The target is thioredoxin from Actinomycetota.

Target sequence: MSHSRDVTDASFQADVLDAEKTVIVDFWAPWCGPCKAVSPVLDQIAAENPGIELVKIDVDDNPEIAMKYKITSIPAMKVFQKGEVVKTVIGAKPKPALEQEFADFLK

Starting minibinder sequence: RRRYRRALRRLAKYEPYYFMVRYAFRVLRRYFRRRRRRYSRREVRRIIREFFEDIEDEDFIEDFIEVFLEDFFD

Folding the sequences together gives this model.
């Protein structure tokens, strides 16, 4: 297992919105090739930055959260702090680009 | 299904959105199927427009809705 865990429509409130840490949410689906390329990069970033938590949500199986946050394209990553989205990143990117996108949260 | 593939072919002219079309159809169908009520055509149209509220291509949105309503309510 990597440094992430799966969340669902039912667990999103507790695992993401109520979390004390900054949470990066990886929106993915099993049939999405680019999503699978991004996942190990995010795992590396989370392993290197223990101040953040990485969670993953399968939007194909969790349509309520996908609809709530208007996830119209995957892979998508949203950074949550104190229950609010503070950053959105769309599309697969290499590790340095993702680190730059998340720089404010990776201290 | 044959109907799903036919729907995708009707939207193929929106090539930059092709991945979005496949994804959006799957998510929206699951969203409406898991709810324990029937939705009118007007309600479905409204919810889809909210889902795509940040998409500026109105022709895409209208074509998507038409194809989705045909597929969902046949």
């Amino acid at each position: 297992m990597s440094h992430s865990r799966d969340v669902t429509d039912a667990s999103f409130q507790a695992d993401v919105l109520d979390a004390e840490k900054t949470v990066i949410v990886d929106f993915w689906a099993p049939w999405c090739g680019p999503c699978k390329a991004v996942s190990p990069v995010l795992d590396q970033i989370a392993a290197e930055n223990p101040g953040i938590e990485l969670v993953k949500i399968d939007v194909d199986d969790n349509p309520e959260i996908a609809m709530k946050y208007k996830i119209t394209s995957i892979p998508a990553m949203k950074v949550f702090q104190k229950g609010e989205v503070v950053k959105t990143v769309i599309g697969a990117k290499p590790k340095p680009a993702l680190e730059q996108e998340f720089a404010d949260f990776l201290k | 299904r044959r109907r799903y593939r036919r729907a995708l072919r009707r939207l193929a002219k929106y090539e930059p959105y092709y991945f979005m079309v496949r994804y959006a159809f799957r998510v929206l169908r699951r969203y409406f199927r898991r709810r324990r009520r029937r939705y009118s055509r007007r309600e479905v149209r409204r919810i889809i427009r909210e889902f795509f509220e940040d998409i500026e291509d109105e022709d895409f949105i209208e074509d998507f809705i038409e194809v989705f309503l045909e597929d969902f309510f046949d």

All structures and outcomes here are computational predictions of the binding interface, not measurements.

## Variant 1: F19D, E70D

Binder F19 rests on target W31 and C32, while binder E70 has no stable target contact. The pair is predicted to be tolerated, and the starting design remains the incumbent. Neither aspartate engages the target, suggesting that the ring at 19 is dispensable.

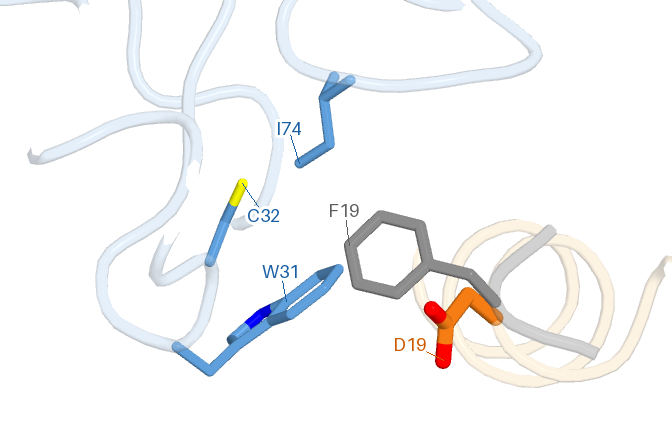
F19D near target W31, C32 and I74, with the old side chain gray, the new one orange and target residues blue. The close-ups each come from a single predicted structure, whose polar contacts are dashed; the text counts only contacts that most of the models share.

## Variant 2: R26H, R34H

In binder helix 2, R26 lies against target W31 and forms a salt bridge with D60; R34 touches target P63 and hydrogen-bonds to the D61 backbone. The variant ranks worse and is dropped. It cannot be placed reliably, perhaps because histidine lacks arginine's reach and dependable positive charge.

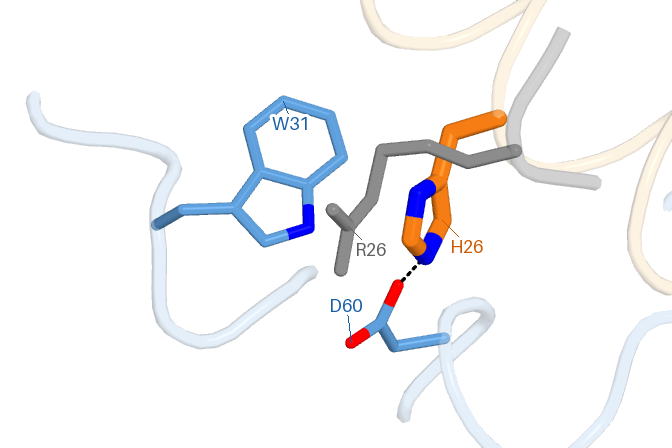
R26H beside target W31 and D60.

## Variant 3: M20F, F51Q

Binder M20 touches target T72, and F51, in helix 3, covers target M67, K70, I71 and T72. Predicted affinity decreases sharply, so the incumbent stays. No trustworthy pose emerges. Polar glutamine may cover this patch poorly, though the bulkier residue at 20 could also contribute.

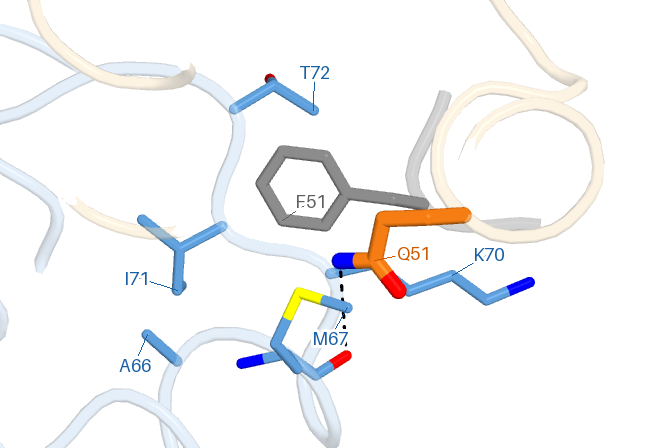
F51Q with target M67, K70, I71 and T72.

## Variant 4: F19G, Y23L, F51L

Binder Y23 contacts target W31, V59, I71, T72 and I74 and hydrogen-bonds to the I71 backbone. Binder F19 and F51 lie on the target's W31 and M67 patches, respectively. The variant ranks about level and is not adopted. L23 loses the hydrogen bond and target V59 but adds S73, L51 loses target I71, and G19 disengages. Leucine apparently preserves enough hydrophobic packing at both sites.

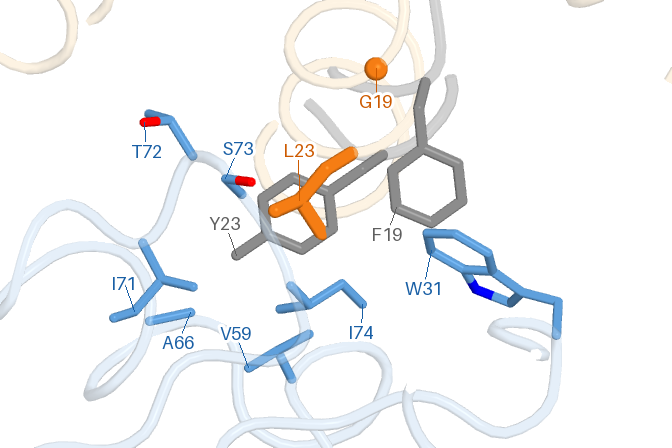
Y23L and F19G with target W31, V59 and I71 through I74.

## Variant 5: R22Y, V27L

In helix 2, binder R22 has no lasting target contact, and V27 sits on target P63 and M67. These mutations are expected to enhance affinity, and the variant becomes the incumbent. Y22 now meets target W31, L27 extends to target A66, and binder Y23 picks up target S73. Fuller nonpolar packing is the likely reason, from either mutation or both.

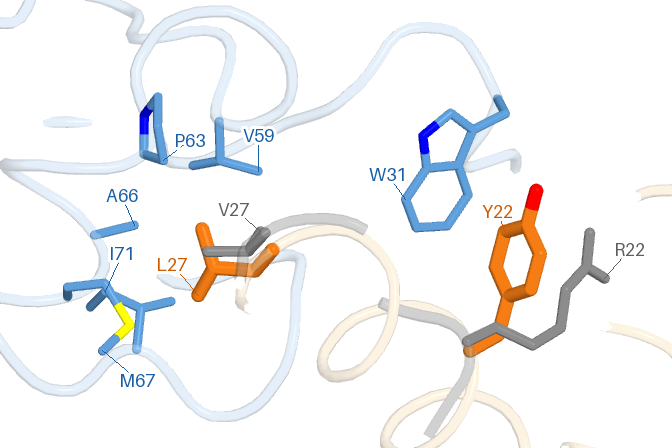
V27L and R22Y with target W31, P63, A66 and M67.

## Variant 6: Y31E, E53S

Binder Y31 lies against target E64 and M67, and binder loop residue E53 forms a salt bridge with target K70. The pair is predicted to be severely damaging and is discarded. The new pose is uncertain. Glutamate at 31 may repel target E64 while sacrificing ring packing, and serine cannot replace the salt bridge.

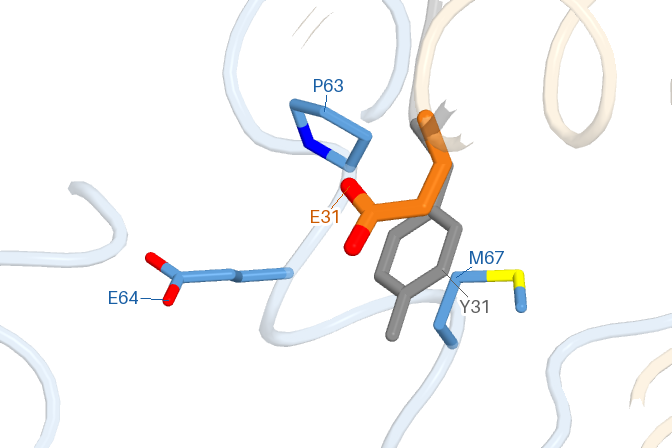
Y31E near target P63, E64 and M67.

## Variant 7: F19G, M20T

In the incumbent, F19 contacts target W31, C32 and I74, while M20 only grazes target T72. Predicted affinity increases, and both mutations carry forward. G19 just brushes target S73, and T20 has no persistent partner. The contacts do not explain the gain; smaller side chains may let helix 2 settle more comfortably.

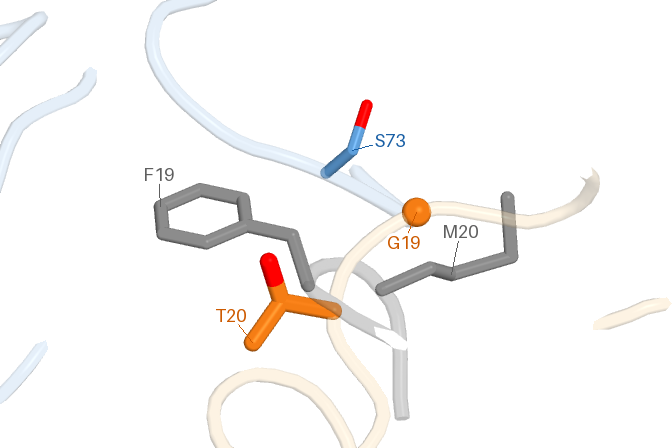
F19G and M20T near target S73, with the old binder superposed on the new pose.

## Variant 8: L27R, R34V, F51Y

Binder L27 nestles against target P63, A66 and M67. R34 engages target D61 and P63, and F51 covers target M67 and K70 through T72. This variant ranks far worse and is set aside. Its placement is unreliable. Charge in the nonpolar site at 27 is a plausible cost, but the other mutations may matter as much.

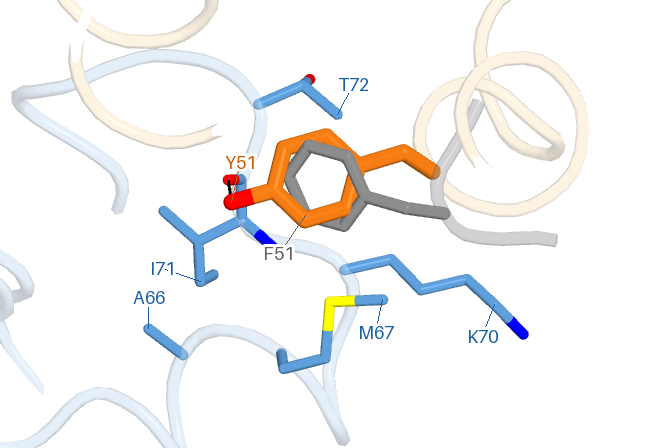
F51Y beside target M67, K70, I71 and T72.

## Variant 9: L28F, F52N

Binder L28 touches target M67, and binder F52 touches target T72. Together the mutations are expected to reduce affinity greatly, leaving the incumbent in place. With no dependable pose, the reasons are tentative: phenylalanine may crowd position 28, and asparagine may weaken packing against the target or within the binder.

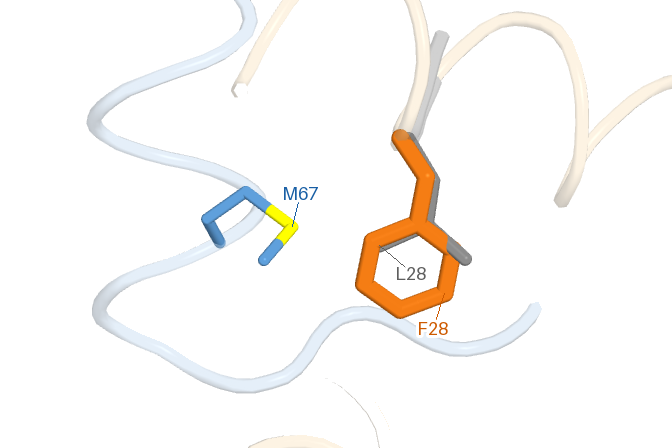
L28F near target M67, with the variant superposed on the earlier design's pose.

## Variant 10: R35Q, I61V

Binder R35 forms a salt bridge with target E64, while I61, in binder helix 4, makes no regular target contact. The pair is predicted to be advantageous and joins the incumbent. Q35 only skims target E64, and V61 stays unengaged. That salt bridge appears unnecessary, but the contacts leave the improvement unexplained.

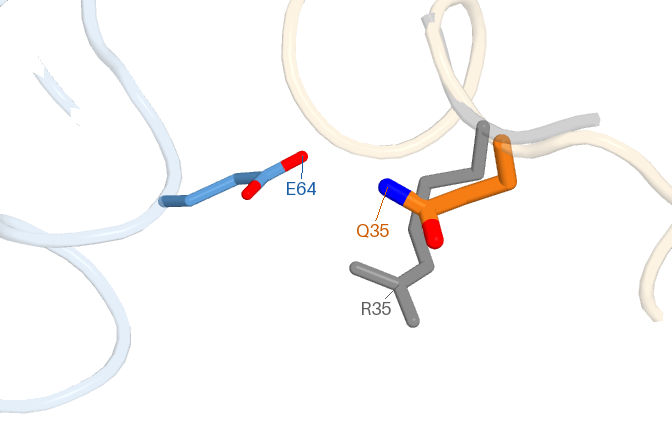
R35Q beside target E64.

## Variant 11: Y23F, E50D

Binder Y23 sits among target W31, V59 and the I71–I74 loop, hydrogen-bonding to the I71 backbone; binder E50 scarcely reaches target K70. Predicted affinity is essentially unchanged, and the incumbent stands. F23 keeps the packing without the hydrogen bond, and D50 gains a salt bridge and a backbone hydrogen bond with target K70. The hydroxyl seems optional, although new contacts could mask its loss.

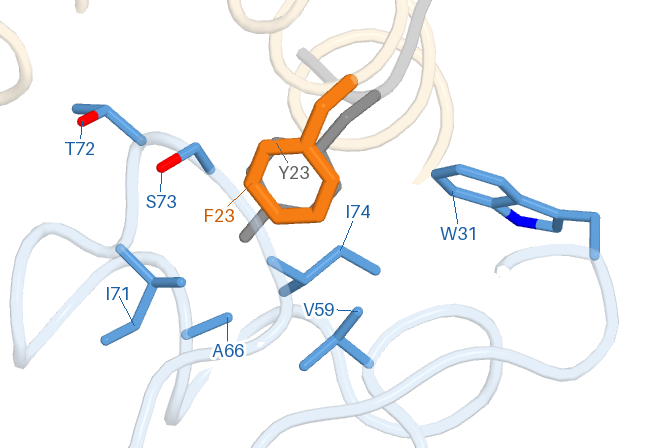
Y23F among target W31, V59 and I71 through I74.

## Variant 12: Y18R, Y39F, E50D

Binder Y18, in helix 2, and Y39, in a loop, have no consistent target contacts, and E50 grazes target K70. The variant ranks better and takes over as incumbent. Of the new residues, only D50 engages the target, through a salt bridge to K70. This may help, but variant 11 carries E50D without a net gain, so the other mutations may act indirectly.

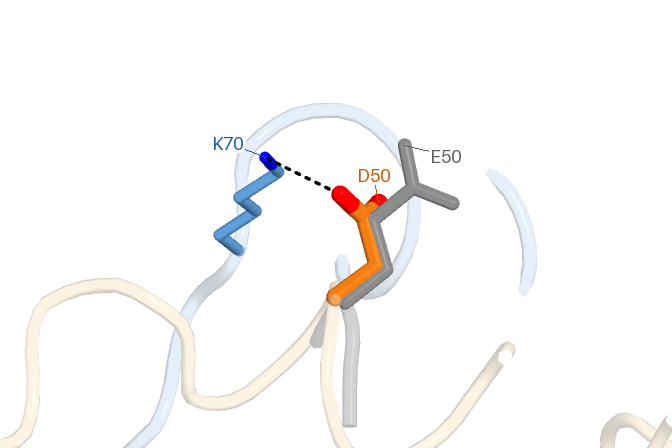
E50D beside target K70.

## Variant 13: R26P, R34K, F51Y

Binder R26 contacts target W31 and D60, R34 meets target D61 and P63, and F51 covers target M67 and K70 through T72. Predicted affinity decreases steeply, and nothing is kept. P26 loses its contacts, K34 retains the hydrogen bond to the target D61 backbone, and Y51 adds one to the target I71 backbone. Binder T20 loses the bond it has by now formed with the target T72 backbone. Proline is a likely cause, since it removes a salt bridge and can distort helix 2.

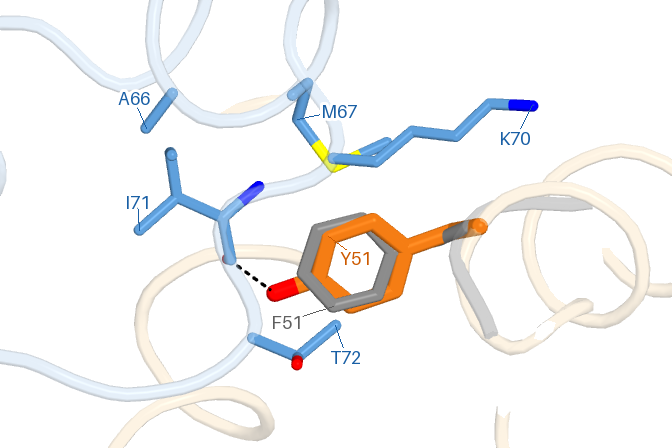
F51Y with target A66, M67 and K70 through T72.

## Variant 14: L27F, I55V

Binder L27 rests on target P63, A66 and M67, and loop residue I55 lightly touches target T72. The pair is predicted to be tolerated but does not displace the incumbent. Both new residues keep the same partners, while binder T20, L28 and Y31 lose contact with target T72, M67 and E64, respectively. The larger ring seems to fit, possibly at its neighbours' expense.

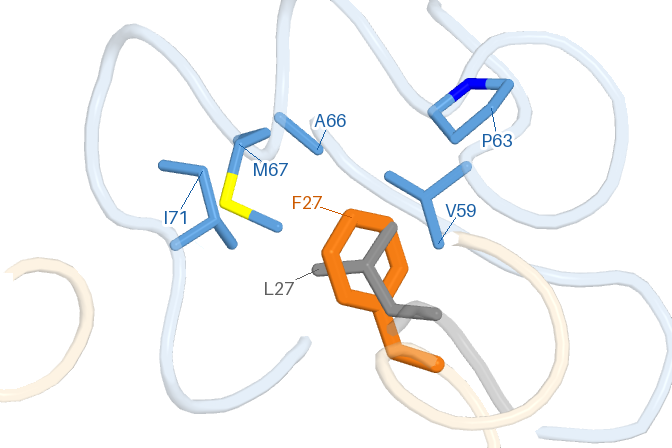
L27F against target P63, A66 and M67.

## Variant 15: R26W, L28Q

Binder R26 leans on target W31 and pairs with D60, while binder L28 touches target M67. The mutations are expected to reduce affinity and are dropped. Q28 still reaches target M67, but W26 finds no stable partner. Losing arginine's combination of packing and charge probably matters, consistent with variants 2 and 13.

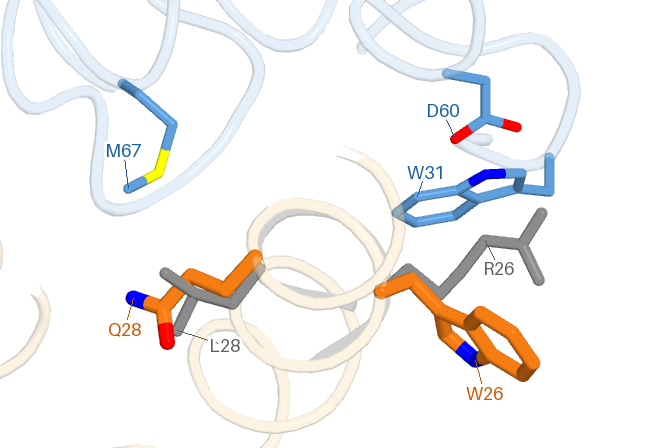
R26W and L28Q with target W31, D60 and M67.

## Variant 16: D50K, F51L

In helix 3, binder D50 forms a salt bridge with target K70, and F51 spans target M67 and K70 through T72. The variant ranks about the same, so the incumbent holds. K50 hardly meets target K70, and L51 keeps its partners except target I71. The salt bridge seems to contribute little, and leucine again appears adequate at 51.

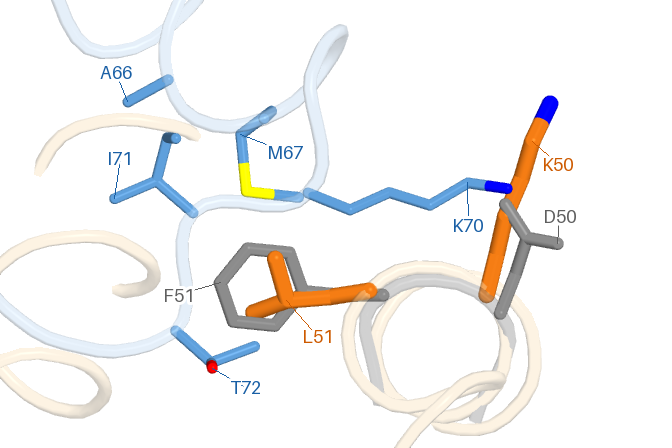
F51L and D50K near target M67, K70, I71 and T72.

## Variant 17: T20L, L27V

Binder T20 hydrogen-bonds to the target T72 backbone, and L27 contacts target P63, A66 and M67. This pair is predicted to be damaging and is not retained. L20 trades the hydrogen bond for packing, and V27 falls short of target A66. Binder Y22 also loses target W31, and Y23 loses target S73 and I74, suggesting that helix 2 sits less snugly.

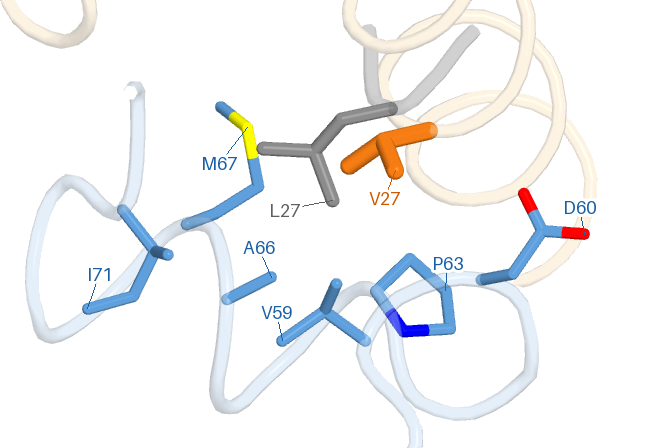
L27V with target P63, A66 and M67.

## The resulting design

Variant 12 is the best overall and ranks far better than the start, with a confidently predicted interface. It carries Y18R, F19G, M20T, R22Y, V27L, R35Q, Y39F, E50D and I61V.

Final sequence: RRRYRRALRRLAKYEPYRGTVYYAFRLLRRYFRRQRRRFSRREVRRIIRDFFEDIEDEDFVEDFIEVFLEDFFD

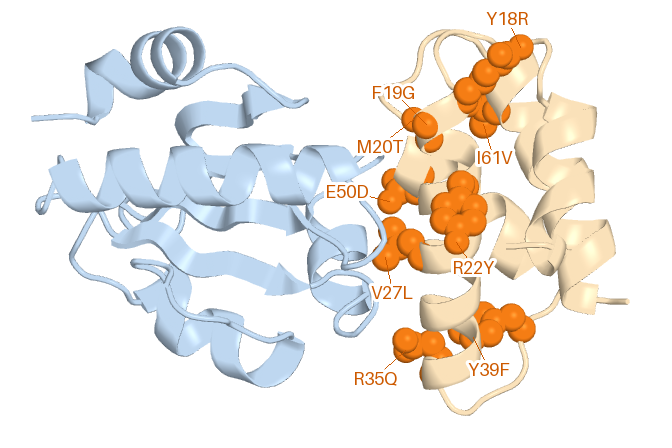
The final complex, with the target pale blue, the binder pale orange and side chains that differ from the start as orange spheres.

## What the predictions favor

Every variant combines mutations, so preferences at single positions are inferences. The predictions favor hydrophobic packing from binder helices 2 and 3 across target W31, the P63–M67 helix and the K70–I74 loop. Binder position 23 accepts tyrosine, phenylalanine or leucine, and tyrosine at 22 adds contact with target W31. Position 27 suits leucine or phenylalanine, both long enough to reach target A66, and 51 suits the same two residues. Small side chains are favored at 19 and 20.

Beside this patch, binder R26, R30 and R34 meet target D60 and D61. Every variant replacing R26 or R34 ranks worse, while R30 is untested. The salt bridges from binder positions 35 and 50 appear expendable.

The predictions argue against proline within helix 2, charge at 27, an acid at 31, and glutamine or tyrosine at 51. They favor keeping binder L28, Y31, F52 and E53, which line the interface against target E64, M67, K70 and T72.